# Mutating a minibinder against a GNAT family acetyltransferase

The target was an acetyltransferase (GNAT) family protein from Eubacteriales.

Target sequence: MNLIRTNAPDARLSKDLRFLQETCNEYDHISFSFPLEEECICCLLYENERLLSALIAFFTDSDTMECYGCTLPGERQKGHFTVLLKELVNDYPDCDFLFPVYDNCRDGIKTLQAMEASFCYTEHFMERSIPVSAKSGLEEENKERKDLTISYHKNSDDQICYEFFKDKEAVGMCSLDIQEKSAYLFGFEISEPLRGQGLGTACLGLFLKTYTSQTIYLQVSGDNLPAVALYQKAGFKIRESLSYYLY

Starting binder: RKKIKELIKKVKKGREINFPSLRFLLNFLKKKGEKKLSEALLDYFEKKREKMKEFFKEVKEEAKKL

The two are predicted to dock like this:
């Protein structure tokens, strides 16, 4: 077993890291990449010329590191990751370590739980596919909310800002980065004093009637239960989820 | 260390903060074949990452008060 510690992996080590990444992505059915574009601290465990396990970390502030680890599938449950983690913790004993992991990465989550890392929250990546039929019962929702209007302006060629009004009162907003066949929705919000009155459902429904030819993506915290429920009611489905663990 | 984790939760509850992971969002969109959409989002999320750095500075300052 040979432990390598570096801040600047050469071409050989980078190639081995990409192979490890691709192998683990295939096995775990995930799609992460090591953050090698950052100023990383790399902890690598080799057996001869074979990379068995890696822990890659970088500072997000003065006392917190964002960490990414994986171990070859046939080499798991042998303490390899623990060796790498001890190396990192010994060098940075005053840091907290934040581990983002896909919710479906069972071995990754089991490892973090065995280390007694604390779950922080989950982030959902959601998608609303182009509707199969615009003729379904959605017409009645539109007719019942004649008091709602949308105004908009462009920030750039590809970004549109929206405001929602009830009669003449501003009640919410959202933004859309839009392409011909797809869009990313962000910043959807109902004014805090007006929440809990069905305005979120009504405004989002009205907004989505305009975008019948784009697949829409968004990102939402799993802690934001009202927003998750609202997006699911609007036809968004959770496609991927990312959980954050703190050690 | 546990007090710091509890402090982070306290500050998070007092502010509705999400930790967007631009790397994972871009990977998700790349899998969907959304290169142009990914490129359009970069500036927005770079500004959001700056806000997250400010959040961690606030947590550090609150920890010093304890």
């Amino acid at each position: 077993m040979n432990l390598i510690r570096t801040n600047a992996p050469d071409a050989r080590l980078s190639k081995d890291l990409r192979f490890l990444q691709e192998t683990c992505n295939e096995y775990d059915h995930i799609s992460f990449s090591f953050p090698l574009e950052e100023e990383c601290i790399c902890c690598l465990l080799y057996e001869n010329e074979r990379l068995l396990s890696a822990l890659i970390a970088f500072f997000t502030d003065s006392d917190t590191m964002e960490c990414y680890g994986c171990t070859l599938p046939g080499e798991r449950q042998k303490g390899h990751f623990t060796v790498l983690l001890k190396e990192l913790v010994n060098d940075y004993p005053d840091c907290d370590f934040l581990f983002p992991v896909y919710d479906n990465c069972r071995d990754g989550i089991k490892t973090l739980q065995a280390m007694e890392a604390s779950f922080c929250y989950t982030e959902h990546f959601m998608e609303r596919s182009i509707p199969v039929s615009a003729k379904s019962g959605l017409e009645e929702e539109n007719k019942e909310r004649k008091d709602l209007t949308i105004s908009y302006h462009k920030n750039s060629d590809d970004q549109i800002c929206y405001e929602f009004f009830k009669d003449k009162e501003a009640v919410g907003m959202c933004s859309l980065d839009i392409q011909e066949k797809s869009a990313y929705l962000f910043g959807f919000e109902i004014s805090e004093p007006l929440r809990g009155q069905g305005l979120g459902t009504a405004c989002l429904g009205l907004f989505l009637k305009t975008y019948t030819s784009q697949t829409i993506y968004l990102q939402v915290s799993g802690d934001n239960l009202p927003a998750v429920a609202l997006y699911q009611k609007a036809g968004f489905k959770i496609r991927e989820s990312l959980s954050y663990y703190l050690y | 260390r546990k007090k710091i984790k509890e402090l982070i939760k306290k500050v998070k509850k007092g502010r509705e903060i999400n930790f967007p992971s631009l790397r994972f969002l871009l990977n998700f969109l790349k899998k969907k074949g959304e290169k142009k959409l990914s490129e359009a989002l970069l500036d927005y999320f770079e500004k959001k990452r700056e806000k997250m750095k400010e959040f961690f500075k606030e947590v550090k300052e609150e920890a010093k008060k304890l």

Structures and mutation outcomes alike came from computational prediction, with nothing measured experimentally.

## Round 1: P20→Y

P20→Y was predicted to bind better than the starting design. The loop proline had only grazed target E123, Q219 and Y244, and the tyrosine found no stable partner. However, the binder shifted, bringing its I4 against target L246 and letting its R23 hydrogen-bond to target S33. The benefit may therefore have been indirect, perhaps from releasing proline's backbone constraint. This variant became the reference, the design to build on and compare against.

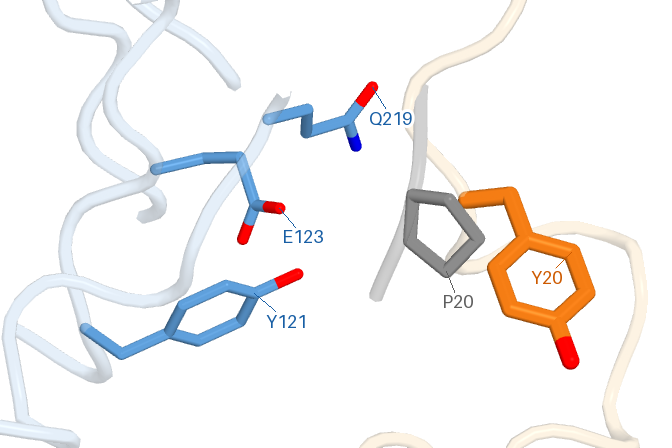
P20→Y near target Y121, E123 and Q219, with the old side chain gray, the new one orange and target residues blue. These views use one predicted model apiece and draw its polar contacts as dashes; the discussion ignores those that don't recur across predictions.

## Round 2: L29→F + K32→R + Y44→W

With L29→F + K32→R + Y44→W, predicted affinity was far lower. In helix 2, F29 reached target Y184 as well as Y217, while R32 swapped a salt bridge with target E127 for one with E240. In helix 3, W44 lay against target F186 and G187 instead of D157 and Q159. The binder moved, separating its F24 from target F125 and its L37 from target Y184. Three larger side chains may have disturbed the existing fit, and none was kept.

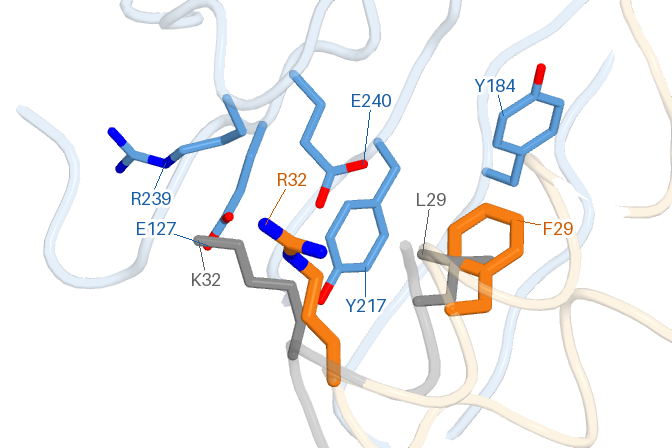
K32→R and L29→F with target E127, Y184, Y217, R239 and E240.

## Round 3: Y44→F

Y44→F ranked about level with the reference, which stayed unchanged. Phenylalanine retained the packing against target D157 and Q159 and added F186, suggesting that the tyrosine hydroxyl contributed little.

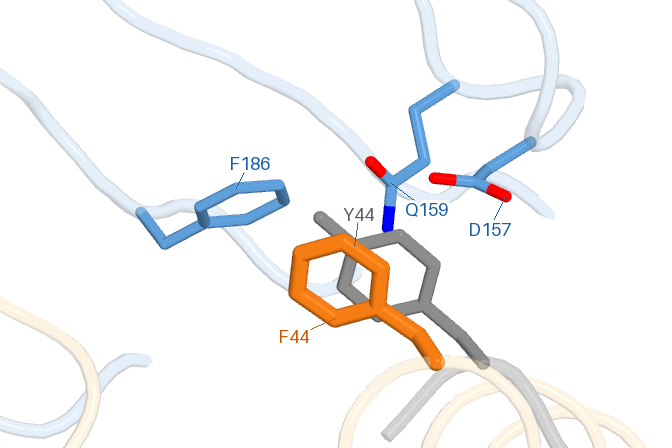
Y44→F beside target D157, Q159 and F186.

## Round 4: F28→Y + L41→F + Y44→R

The modelled interface deteriorated with F28→Y + L41→F + Y44→R. Locally, each looked reasonable: Y28 added a hydrogen bond to target E127, F41 still met target D177 and Y184, and R44 exchanged ring packing for a salt bridge with target D177. Elsewhere, binder R23 gained a salt bridge to target E38 but lost its hydrogen bonds to S33 and F34. The new polar contacts may not have repaid those losses, and the set was dropped.

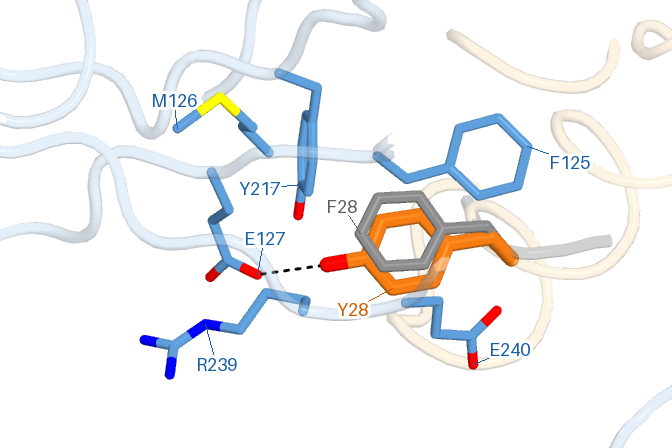
F28→Y among target F125, E127, Y217, R239 and E240.

## Round 5: E34→K

E34→K was expected to hurt binding and was not kept. The glutamate, in the loop after helix 2, had hydrogen-bonded to target S182 and Y217. Lysine touched both but could not accept hydrogen bonds from their hydroxyls, and binder L37 also lost target Y217. A new salt bridge from binder K36 to target E180 apparently did not compensate.

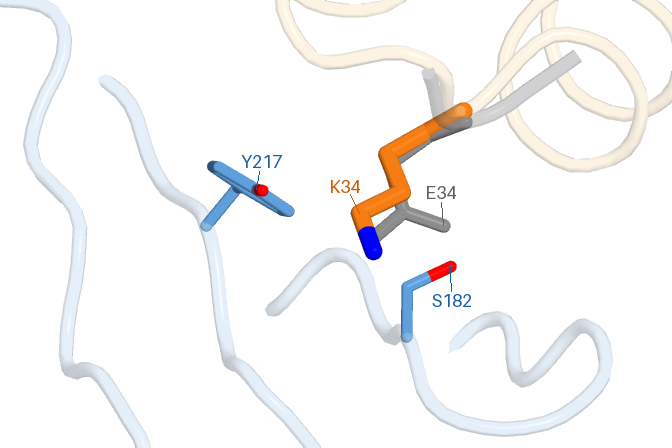
E34→K beside target S182 and Y217.

## Round 6: L37→F

L37→F ranked worse, so leucine stayed. On helix 3, it had nestled among target D177, Q179, A183, Y184 and Y217, whereas phenylalanine merely brushed the first two. The binder repositioned, and its F24 left target Y68. The site probably could not accommodate a bulky, rigid ring.

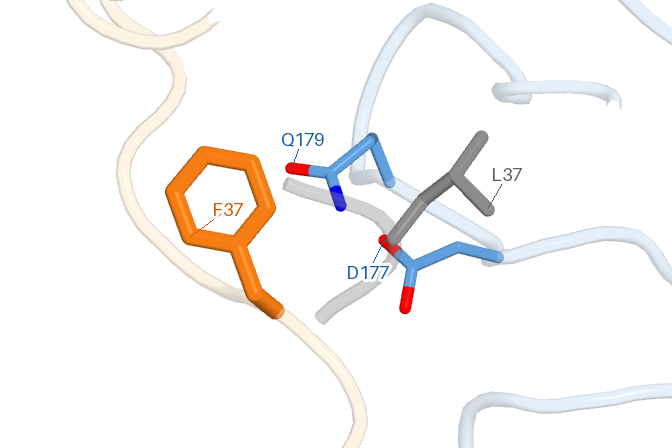
L37→F near target D177 and Q179, with the old binder superimposed on the new pose.

## Round 7: N18→S + L25→A + L29→Y

Predicted affinity fell with N18→S + L25→A + L29→Y. Position 18 in helix 1 had little contact either way. L25 had rested against target F125 and Y184, packing that alanine largely gave up, and Y29 met target Q179 and Y184 in place of Y217. The pose shifted too. Lost hydrophobic contact along helix 2 was a plausible cause, though no mutation was isolated, and the reference stood.

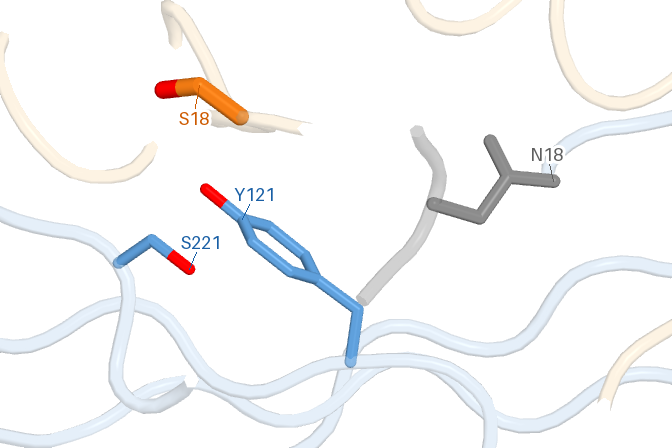
N18→S near target Y121 and S221, with the old binder superimposed on the new pose.

## Round 8: Y20→A + F24→R + L25→A

Y20→A + F24→R + L25→A was predicted to bind far worse and was discarded. The variant could not be placed reliably, leaving its contacts unknown. In the reference, binder F24 sat among target Y68, P100, Y102, F125 and L242. Putting a charge into that hydrophobic patch while trimming neighboring L25 probably undermined the interface core.

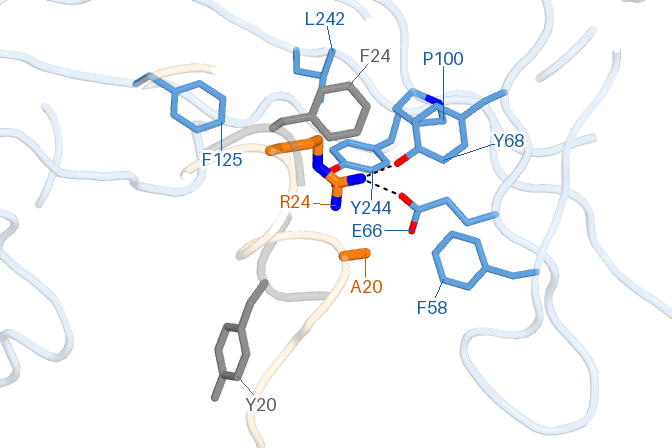
F24→R and Y20→A with target Y68, P100, F125, L242 and Y244.

## Round 9: R1→E + K32→E + A40→R

R1→E + K32→E + A40→R ranked far worse and was dropped. No dependable binding geometry emerged. Binder R1 and K32 had formed salt bridges with target D96 and E127, respectively, so the charge reversals may have turned attraction into repulsion. A40 had only skimmed target D177 and Q179, and the arginine's effect could not be separated.

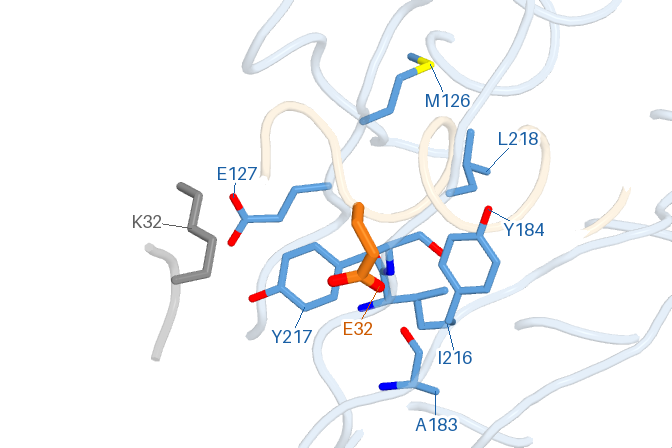
K32→E near target E127, Y184 and Y217, with the variant superimposed on the earlier pose.

## Round 10: K12→Y + S21→N + L25→F

Predicted affinity was essentially unchanged by K12→Y + S21→N + L25→F. Where serine had made glancing contacts, N21 packed against target E123, F125, L242 and Y244 and hydrogen-bonded to Y244. F25 kept leucine's partners and added target Q219. However, Y12 lost contact with target D223, and binder R23 lost a hydrogen bond to target S33. Gains and losses may have cancelled, and the reference remained.

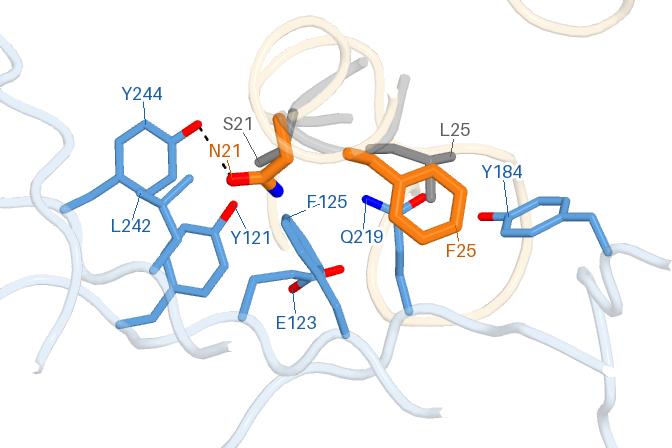
S21→N and L25→F with target E123, F125, Y184, Q219, L242 and Y244.

## Round 11: K5→E + N18→Y + A40→S

The modelled interface improved with K5→E + N18→Y + A40→S, making this the new reference. Positions 5 and 18 had no persistent contacts before or after, but S40 gave target D177 a hydrogen bond that alanine's methyl could not. Binder K10 also gained a salt bridge to target D63, while binder V11 and F45 reached target L98 and F186. These gains may have outweighed contacts lost at binder I4 and R23, though no single mutation could be credited.

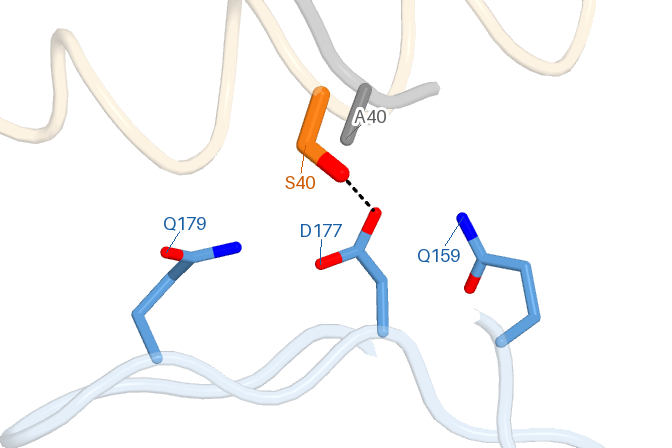
A40→S with target Q159, D177 and Q179.

## Round 12: I4→K + Y44→F + F56→L

I4→K + Y44→F + F56→L was expected to help, and all three entered the reference. In helix 1, K4 settled against target S118, which isoleucine had scarcely reached. F44 kept target Q159 and F186, and position 56 remained without a stable contact. Y44→F alone had been neutral on an earlier reference, and these small contact changes did not clearly explain the gain.

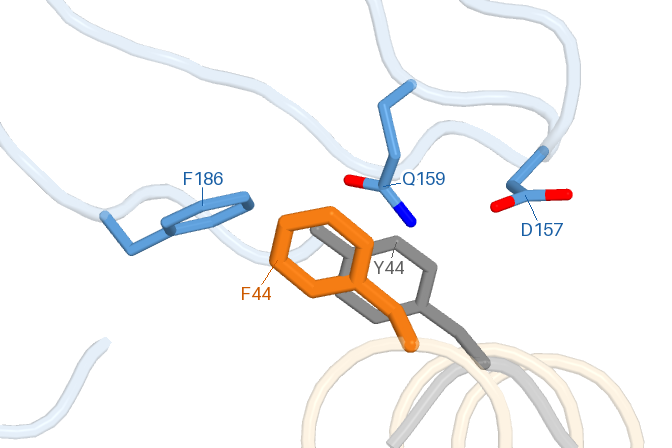
Y44→F near target D157, Q159 and F186.

## Round 13: K12→L + L25→A + K31→I

K12→L + L25→A + K31→I lowered predicted affinity and was set aside. Replacing the lysines removed salt bridges to target D223 and E240, plus a hydrogen bond to target S31. Alanine again fell short of packing against target F125 and Y184. The binder shifted and lost contacts at its K10 and V11, consistent with several anchors weakening together.

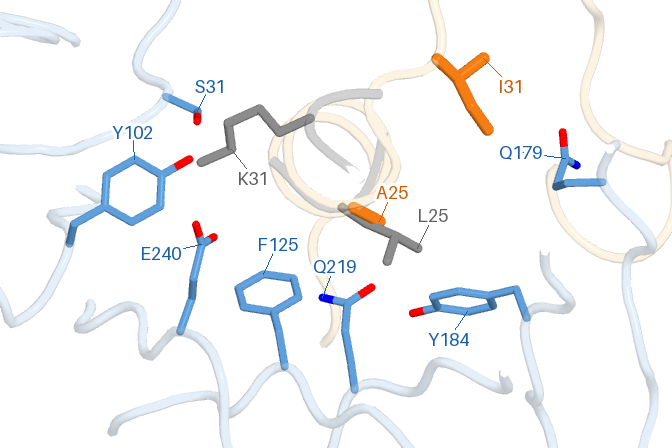
L25→A and K31→I with target S31, F125, Q179, Y184 and E240.

## Round 14: K12→R + Y18→F + F44→I

K12→R + Y18→F + F44→I ranked worse, leaving the reference in place. R12 preserved lysine's contacts and added a hydrogen bond to the backbone of target C120. F18 met target Y184 and Q219 instead of D61, and I44 traded target F186 for D177. Binder V11 and S21 lost packing against target L246 and Y244. These rearrangements may have cost more than the added bond supplied.

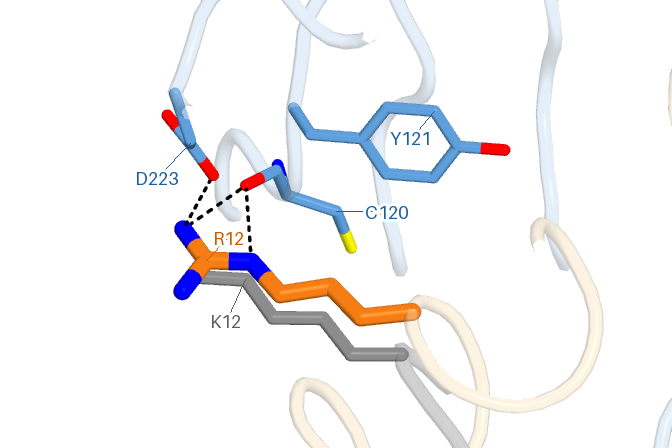
K12→R beside target C120, Y121 and D223.

## Round 15: K35→G

K35→G was predicted to bind worse and was not adopted. The lysine had no stable target partner, and glycine only grazed target Q179. Yet the binder moved, and its distant K10 and V11 lost contacts with target D63, L98 and C120, although others formed. Glycine favors helices poorly, so it may have loosened the start of helix 3.

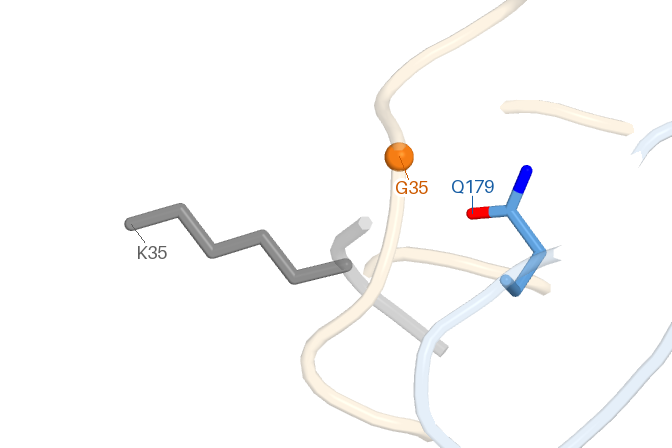
K35→G near target Q179.

## The final design and what the predictions favored

The best design came from round 12 and ranked far better than the start, with a confidently modelled interface. It carried I4→K + K5→E + N18→Y + P20→Y + A40→S + Y44→F + F56→L.

Final binder: RKKKEELIKKVKKGREIYFYSLRFLLNFLKKKGEKKLSESLLDFFEKKREKMKEFLKEVKEEAKKL

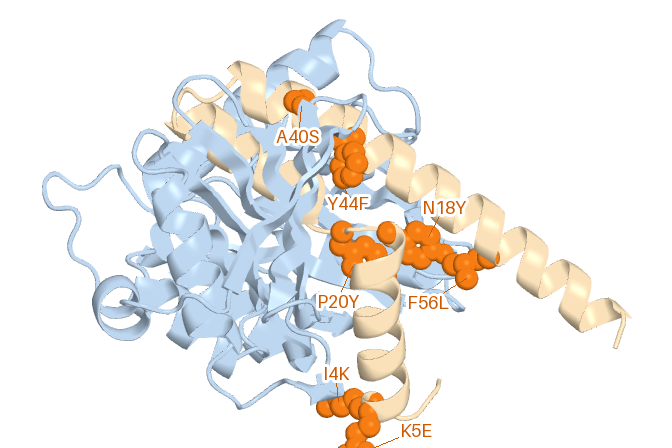
The final complex, with the target pale blue, the binder pale orange and the mutated side chains as orange spheres.

The predictions favored a hydrophobic face on binder helix 2, with F24, L25, F28 and L29 covering target Y68, F125, Y184 and Y217. Position 25 appeared to need bulk: phenylalanine was tolerated in one combination, while every set containing alanine ranked worse. On helix 3, they favored leucine over phenylalanine at 37, a small hydrogen-bond donor at 40 and phenylalanine or tyrosine at 44. Tyrosine was preferred to proline at 20, where it eventually packed against target T60, L98 and Y244.

Around that core, the favored designs kept binder K12, R23, K31 and K32 positively charged opposite acidic target residues, and E34 as a hydrogen-bond acceptor. Single mutations argued against lysine at 34, glycine at 35 and phenylalanine at 37. Combined mutations argued, less conclusively, against charging position 24 or removing the peripheral salt bridges.